The target is a winged helix-turn-helix domain-containing protein from Bacteroidales: MMDREVIGLNAGLVWNALNNSEEKLTLKGLKKVTKLKDKELYAAIGWLSREDKISIEEVEGGDLLIGLI

The starting binder is a nanobody (VHH) of 126 residues: EVQLVESGGGLVQPGGSLRLSCAASGRTFSDYVMAWYRQAPGKGRELVAGIFTDGRTYYADSVKGRFTISRDNAKNTLYLQMNSLRPEDTAVYYCVAIESSALGRGAAFFGEGAYWGQGTLVTVSS

This is the structural model for those sequences.
Amino acid sequence: MMDREVIGLNAGLVWNALNNSEEKLTLKGLKKVTKLKDKELYAAIGWLSREDKISIEEVEGGDLLIGLI
Amino acid sequence: EVQLVESGGGLVQPGGSLRLSCAASGRTFSDYVMAWYRQAPGKGRELVAGIFTDGRTYYADSVKGRFTISRDNAKNTLYLQMNSLRPEDTAVYYCVAIESSALGRGAAFFGEGAYWGQGTLVTVSS
């Protein structure tokens, strides 16, 4: 069940992955590091975006490039 | 504010078991989402296991079936039972408490609204 506590924990996983990386990560890269399924990852990204913690950039091939602000 | 003290780490052979404990003091323990993180030398921190305020649990894929997280709210204590230990489990293990009421206030609450213990070293080596 994906509720506020689960989404919050997943946002922390994504934030930690970005913080531990020397470079921005694509969604594909974030999936590999965090092991989150697409629904979980997108919800976490939405959470981080609402909190103004990340930058989101479209790249070729339709993927997103995510970094910490 | 809560203070956390981990114990139970040590040297163990591959295939062995350890039980980590985390004693909490300060505010009401039952209001926290509790977790174990670990950090291997030269690596970043990784979430190992979590237990939500309603008792649901989370496990990283690398530890599923081998580790069990539990909490005893009457004793303000979090546990991690680690079985079938492998050399790659070698790390400093941290107890982390996250205010349940703070989960909706900030994405970085693992860093901003989270309280960390000092860690306990687990070494798995033959």

The site is mostly helical and lies largely near the target's N-terminus. Target Glu5 takes hydrogen bonds from binder Thr53 and Ser100, with binder Val33, Phe52 and Leu103 packed around it. Further along, binder Phe109 and Phe110 lie over target Gly8 and Gly12. Residues are numbered sequentially along each chain, without an antibody numbering scheme. Every structure and binding outcome described here is computed, not measured.

The first variant carries L103Q and F110Y, both in CDR3, and shows a predicted gain in affinity over the starting design. Gln103 gives up the leucine's contact with target Glu5. Where Phe110 rests on target Gly12, Tyr110 reaches target Trp15, Leu48 and Lys53, a partly polar patch that plausibly suits a ring tipped with a hydroxyl. Binder Ser100 and Ser101 also gain contacts with target Glu5 and Arg4, while binder Arg45 loses its backbone hydrogen bond to target Asn16. Both replacements pass into the incumbent, the best design so far.

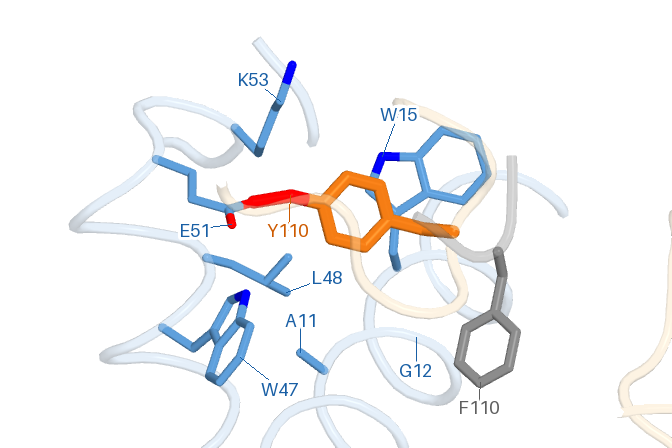
F110Y near target Trp15, Leu48 and Lys53, with the old side chain gray, the new one orange and target residues blue. In every panel, a dashed line is a polar contact in that particular model; the text counts only contacts that most of the models share.

According to the prediction, T53K with E112R makes the binder far worse at holding the target, and no reliable pose emerges. In the incumbent, Thr53 of CDR2 hydrogen-bonds to target Glu5 through both backbone and side chain, and Glu112 of CDR3 forms a salt bridge with target Lys53. A lysine complements the charge of target Glu5 but may be too long to replace the threonine, while Arg112 would put like charges together.

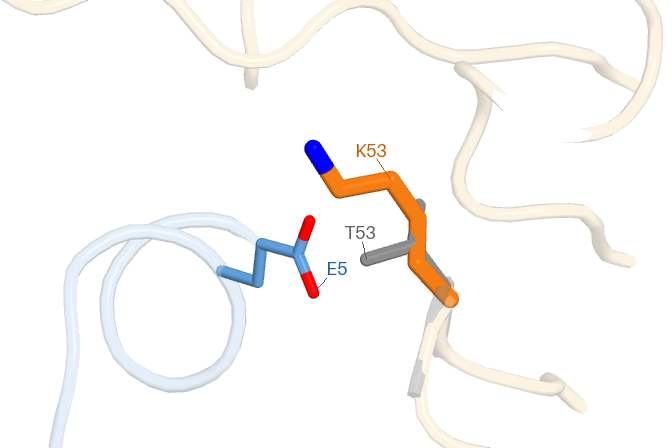
T53K beside target Glu5.

The computed verdict on F52N with S101E is greatly reduced binding. Phe52 in CDR2 normally covers target Glu5, Val6 and Leu9, and the backbone of Ser101 in CDR3 bonds to target Arg4. The variant cannot be placed with confidence. Asparagine probably offers too little nonpolar surface for the valine and leucine, although the new glutamate may share the blame.

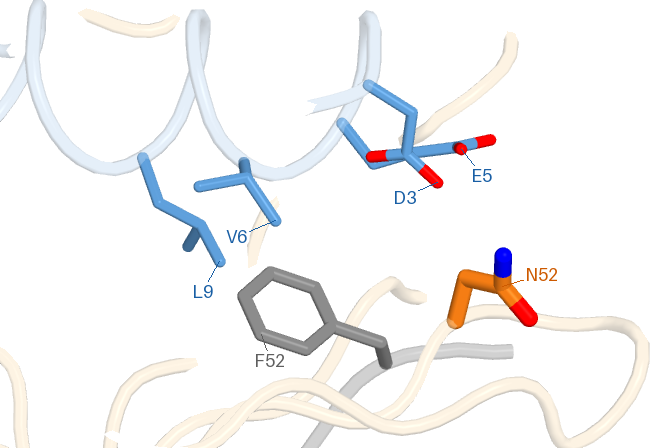
F52N beside target Asp3, Glu5, Val6 and Leu9.

The variant with Y58H and I98V is assessed next, and its predicted binding is stronger than the incumbent's. In CDR2, Tyr58 touches target Leu9 and Leu13, whereas the smaller His58 keeps only Leu9. Position 98 in CDR3 makes no lasting contact as either residue, and binder Phe109 leaves target Gly8. The contacts do not explain the gain. Both replacements are kept.

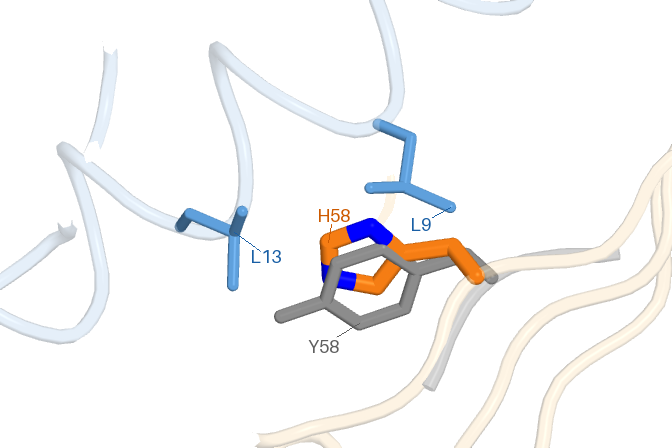
Y58H beside target Leu9 and Leu13.

Setting S101G with Q103L against the incumbent gives the predicted advantage to the variant. Position 101 only grazes target Arg4, as serine or glycine. Leu103, the starting residue restored, packs against target Glu5, Gly8 and Trp47 and makes a backbone hydrogen bond to target Arg4, where glutamine holds nothing steadily. Framework Asp61 also meets target Lys35. The leucine does more here than at the start, perhaps because a flexible glycine nearby lets the loop settle. This variant becomes the incumbent.

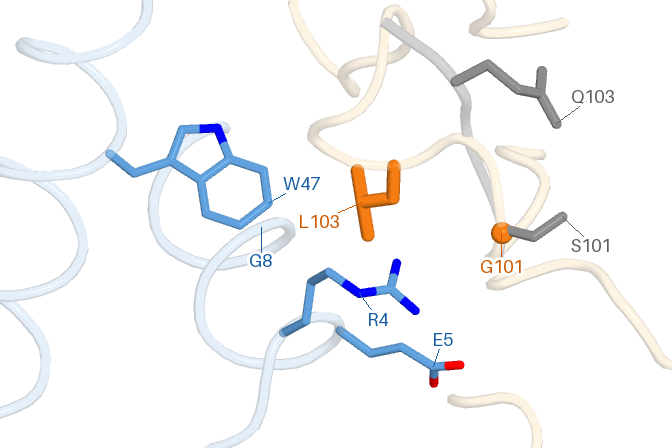
Q103L and S101G near target Arg4, Glu5, Gly8 and Trp47, with the old binder laid onto the new pose.

Compared with this incumbent, the binder carrying S100G and Y110R shows a large predicted loss of affinity and has no dependable pose. Glycine removes the Ser100 hydroxyl that bonds to target Glu5. Tyr110 by now packs against target Ala11, Gly12, Trp15, Leu48 and Lys53 and hydrogen-bonds to target Trp47, a fit that a flexible, charged arginine seems unlikely to reproduce.

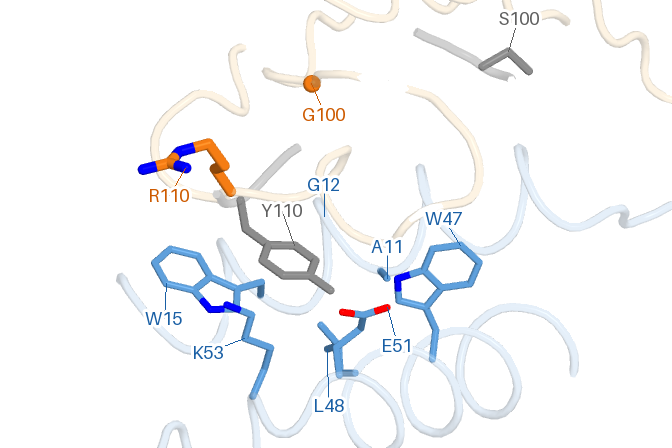
Y110R and S100G, with target residues including Trp15, Trp47 and Leu48.

V33E with H58I is predicted to leave the binder much less able to hold the target, and its placement is uncertain. Val33 in CDR1 lies against target Glu5, so a glutamate would bring extra length and a like charge into close quarters. At position 58, branched isoleucine may sit on target Leu9 less well than a flat ring does.

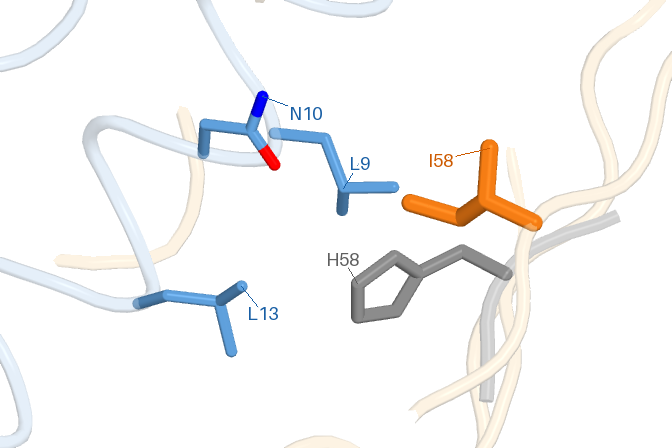
H58I beside target Leu9, Asn10 and Leu13.

For S100G with G104P, the modelled verdict is sharply reduced binding. Ser100 hydrogen-bonds to target Arg4 and Glu5, but Gly100 merely brushes them. Pro104 loses the glycine's faint contact with target Trp47 and Glu51. Binder Leu103 also comes off target Glu5 and Gly8, and binder Asp61 off target Lys35, which a new bond from binder Tyr37 to target Asn16 does not offset. Loosening CDR3 at one point and stiffening it at another may distort the loop.

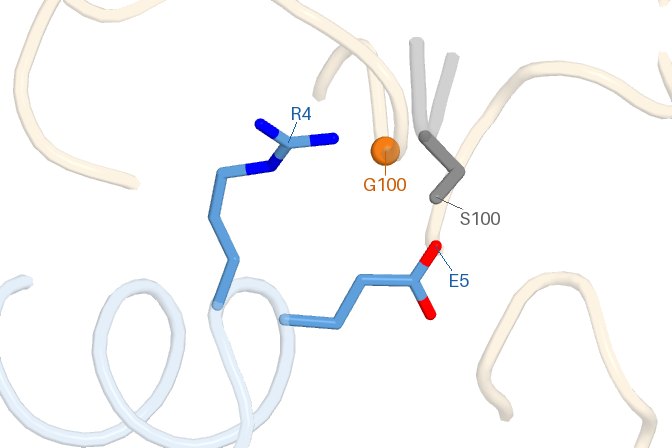
S100G beside target Arg4 and Glu5.

Next comes the variant with R56K and F109V, whose binding is expected to be far weaker than the incumbent's. Arg56 in CDR2 both pairs with target Asp3 and hydrogen-bonds to the backbone of target Met1, while Phe109 rests on target Leu9. Lysine keeps the charge but lacks arginine's forked head, and valine has less reach than phenylalanine. Either could matter, but there is no trustworthy pose to inspect.

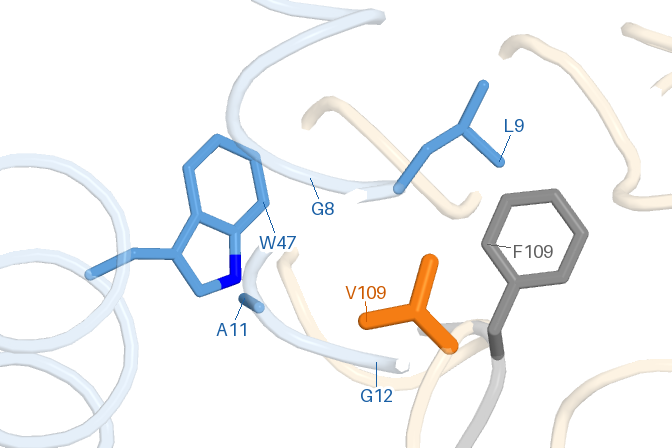
F109V near target Gly8, Leu9 and Gly12.

Between the V33R and F109G variant and the incumbent, the computed advantage goes to the incumbent by a wide margin. Glycine deletes the ring that covers target Leu9, and no clear binding mode remains. Arginine at 33 could in principle pair with target Glu5. Since both charges at this position appear in losing variants, compact size may count for more than charge, though neither is tested alone.

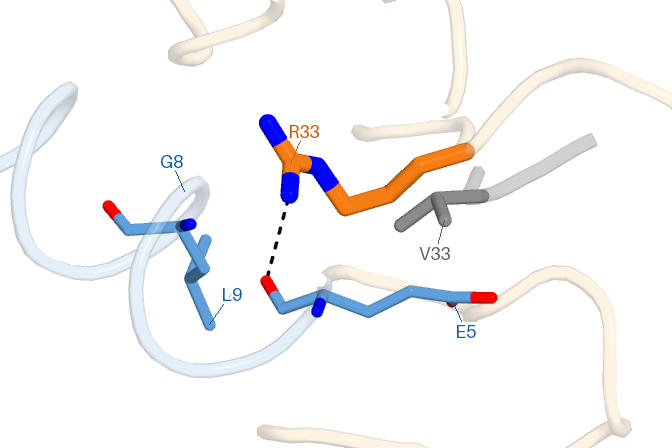
V33R beside target Glu5, Gly8 and Leu9.

Relative to the incumbent, the binder with T53V and G101S shows a steep drop in predicted affinity. Valine has nearly the shape of threonine, with a methyl in place of the hydroxyl. It still packs against target Glu5, but both hydrogen bonds disappear. Ser101, present in earlier incumbents, skims target Arg4 just as glycine does. The missing hydroxyl is therefore the likelier cause, though an effect of serine on the loop cannot be excluded.

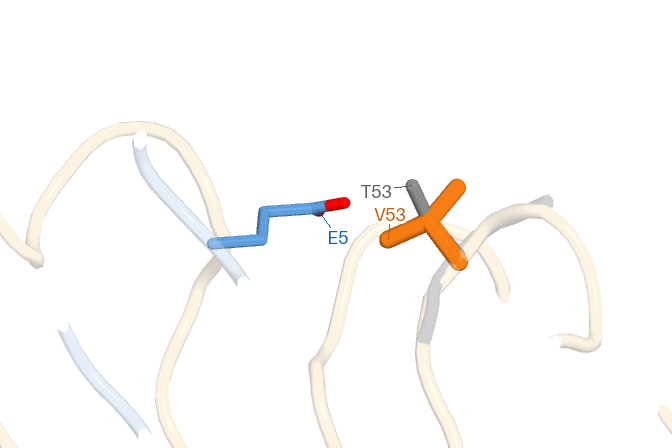
T53V beside target Glu5.

By the prediction, F52R with Y110L gives the binder a far poorer hold on the target, with no credible pose. Arginine puts a charge where Phe52 covers the nonpolar target Val6 and Leu9. Leucine at 110 stays hydrophobic, but its side chain cannot hydrogen-bond to target Trp47 and is probably too short to span the tyrosine's patch.

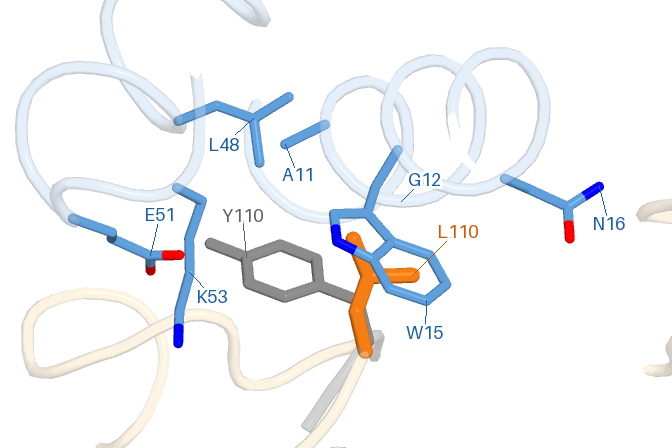
Y110L near target Gly12, Trp15 and Leu48.

The predicted verdict on S100A with Y110F is much reduced binding. Each replacement removes just a hydroxyl. Ala100 loses the hydrogen bonds to target Arg4 and Glu5, and Phe110 loses the bond to target Trp47, retaining only target Gly12 from the tyrosine's broad patch. The pose shifts, and binder Leu103 no longer hydrogen-bonds to target Arg4. The two hydroxyls may help fix where CDR3 lies.

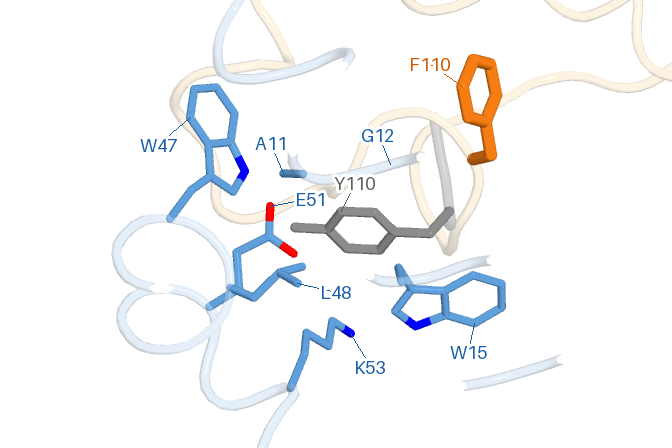
Y110F near target Gly12, Trp15 and Trp47.

The variant assessed here carries T53V and Y110F, and its modelled binding is far weaker than the incumbent's. This pair also strips two hydroxyls, the one in CDR2 that bonds to target Glu5 and the one in CDR3 that bonds to target Trp47. No convincing pose results, which suggests that preserving side-chain shape is not enough.

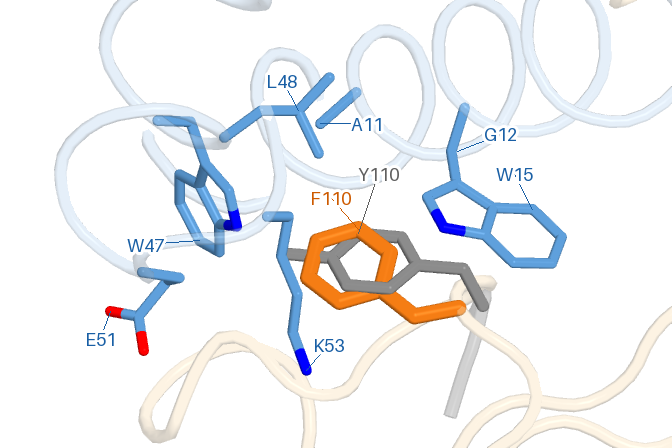
Y110F near target Trp47, Leu48 and Lys53.

With L103Y and Y110L set against the incumbent, the predicted advantage lies heavily with the incumbent. Tyr103 keeps none of the leucine's steady contacts with target Arg4, Glu5, Gly8 and Trp47, perhaps because its ring is too bulky for that spot. Leu110 holds only target Trp15. The binder moves, forming a backbone hydrogen bond from its Arg45 to target Asn16 and a salt bridge from its Asp61 to target Lys35, but these framework contacts apparently cannot replace those of CDR3.

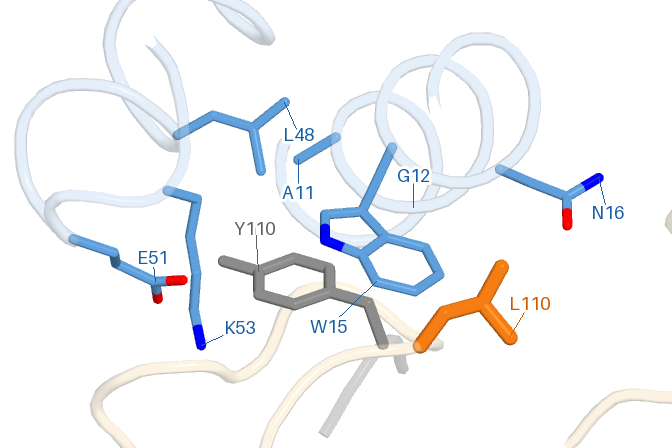
Y110L near target Trp15, Asn16 and Leu48.

In comparison to the incumbent, the binder carrying T53P and Y110L shows a large loss of computed affinity, and its position on the target is unresolved. Proline has neither a hydroxyl nor a backbone amide hydrogen, so it can donate neither of the threonine's hydrogen bonds to target Glu5. Leucine again removes the ring and hydroxyl that meet target Trp15 and Trp47.

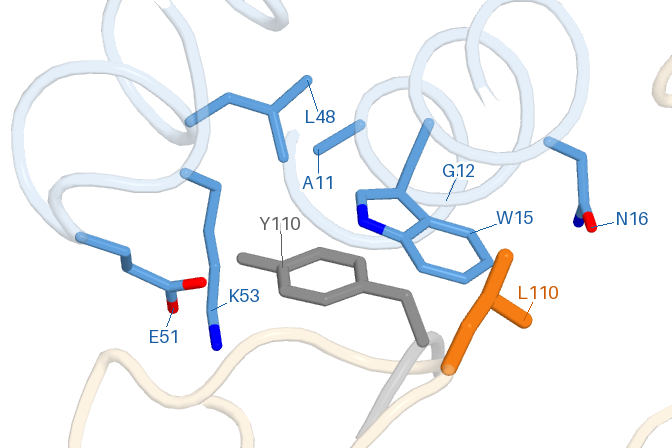
Y110L near target Ala11, Gly12 and Trp15.

According to the prediction, S100P with Y110D makes the binder much worse at holding the target, leaving no reliable pose. Proline removes the serine hydroxyl that bonds to target Glu5 and constrains the backbone that bonds to target Arg4. Aspartate might be attracted to target Lys53, but a short, charged side chain seems a poor match for target Ala11, Trp15 and Leu48, which the tyrosine covers.

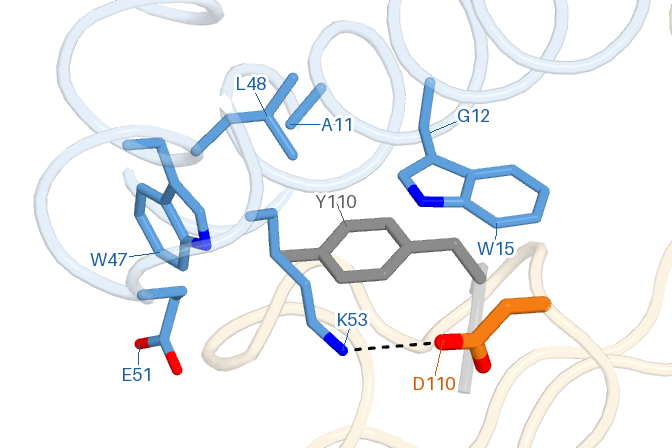
Y110D near target Trp15, Leu48 and Lys53.

The best design overall is the incumbent formed by S101G and Q103L: EVQLVESGGGLVQPGGSLRLSCAASGRTFSDYVMAWYRQAPGKGRELVAGIFTDGRTHYADSVKGRFTISRDNAKNTLYLQMNSLRPEDTAVYYCVAVESGALGRGAAFYGEGAYWGQGTLVTVSS

It differs from the start by Y58H, I98V, S101G and F110Y, with position 103 back at leucine. It is predicted to bind far better than the starting design, and its interface is modelled with confidence.

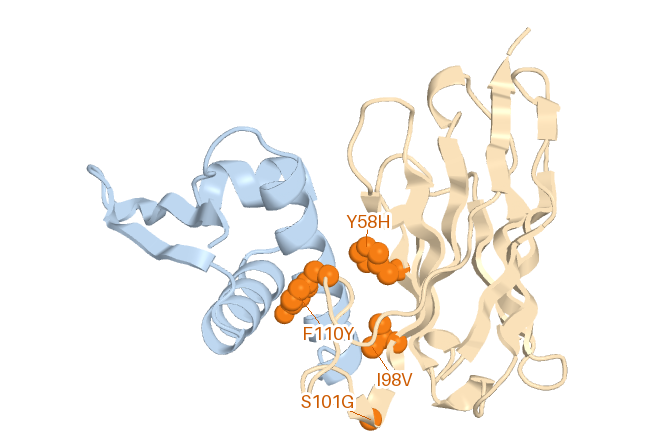
The whole final complex, with the target pale blue, the binder pale orange and the side chains that differ from the start as orange spheres.

Every variant changes two positions, so the preference at any one position is an inference. The predictions favor a binder that surrounds target Glu5 with small hydroxyl-bearing residues, Thr53 and Ser100, backed by compact Val33 and nonpolar Phe52 and Leu103. They favor rings over target Leu9, supplied by binder Phe52, His58 and Phe109 alongside framework Leu47, and they retain binder Arg56 opposite target Asp3. At binder position 110 they favor tyrosine, whose ring covers the patch around target Trp15 and Leu48 while its hydroxyl reaches target Trp47. Glycine at binder position 101 may help Leu103 settle over target Gly8.

The predictions disfavor variants that remove the hydroxyls at binder positions 53, 100 or 110, even when shape is preserved. They also disfavor those that put a charge at 33, 52, 53 or 110, trade the rings at 52, 109 or 110 for smaller side chains, or place proline at 53, 100 or 104.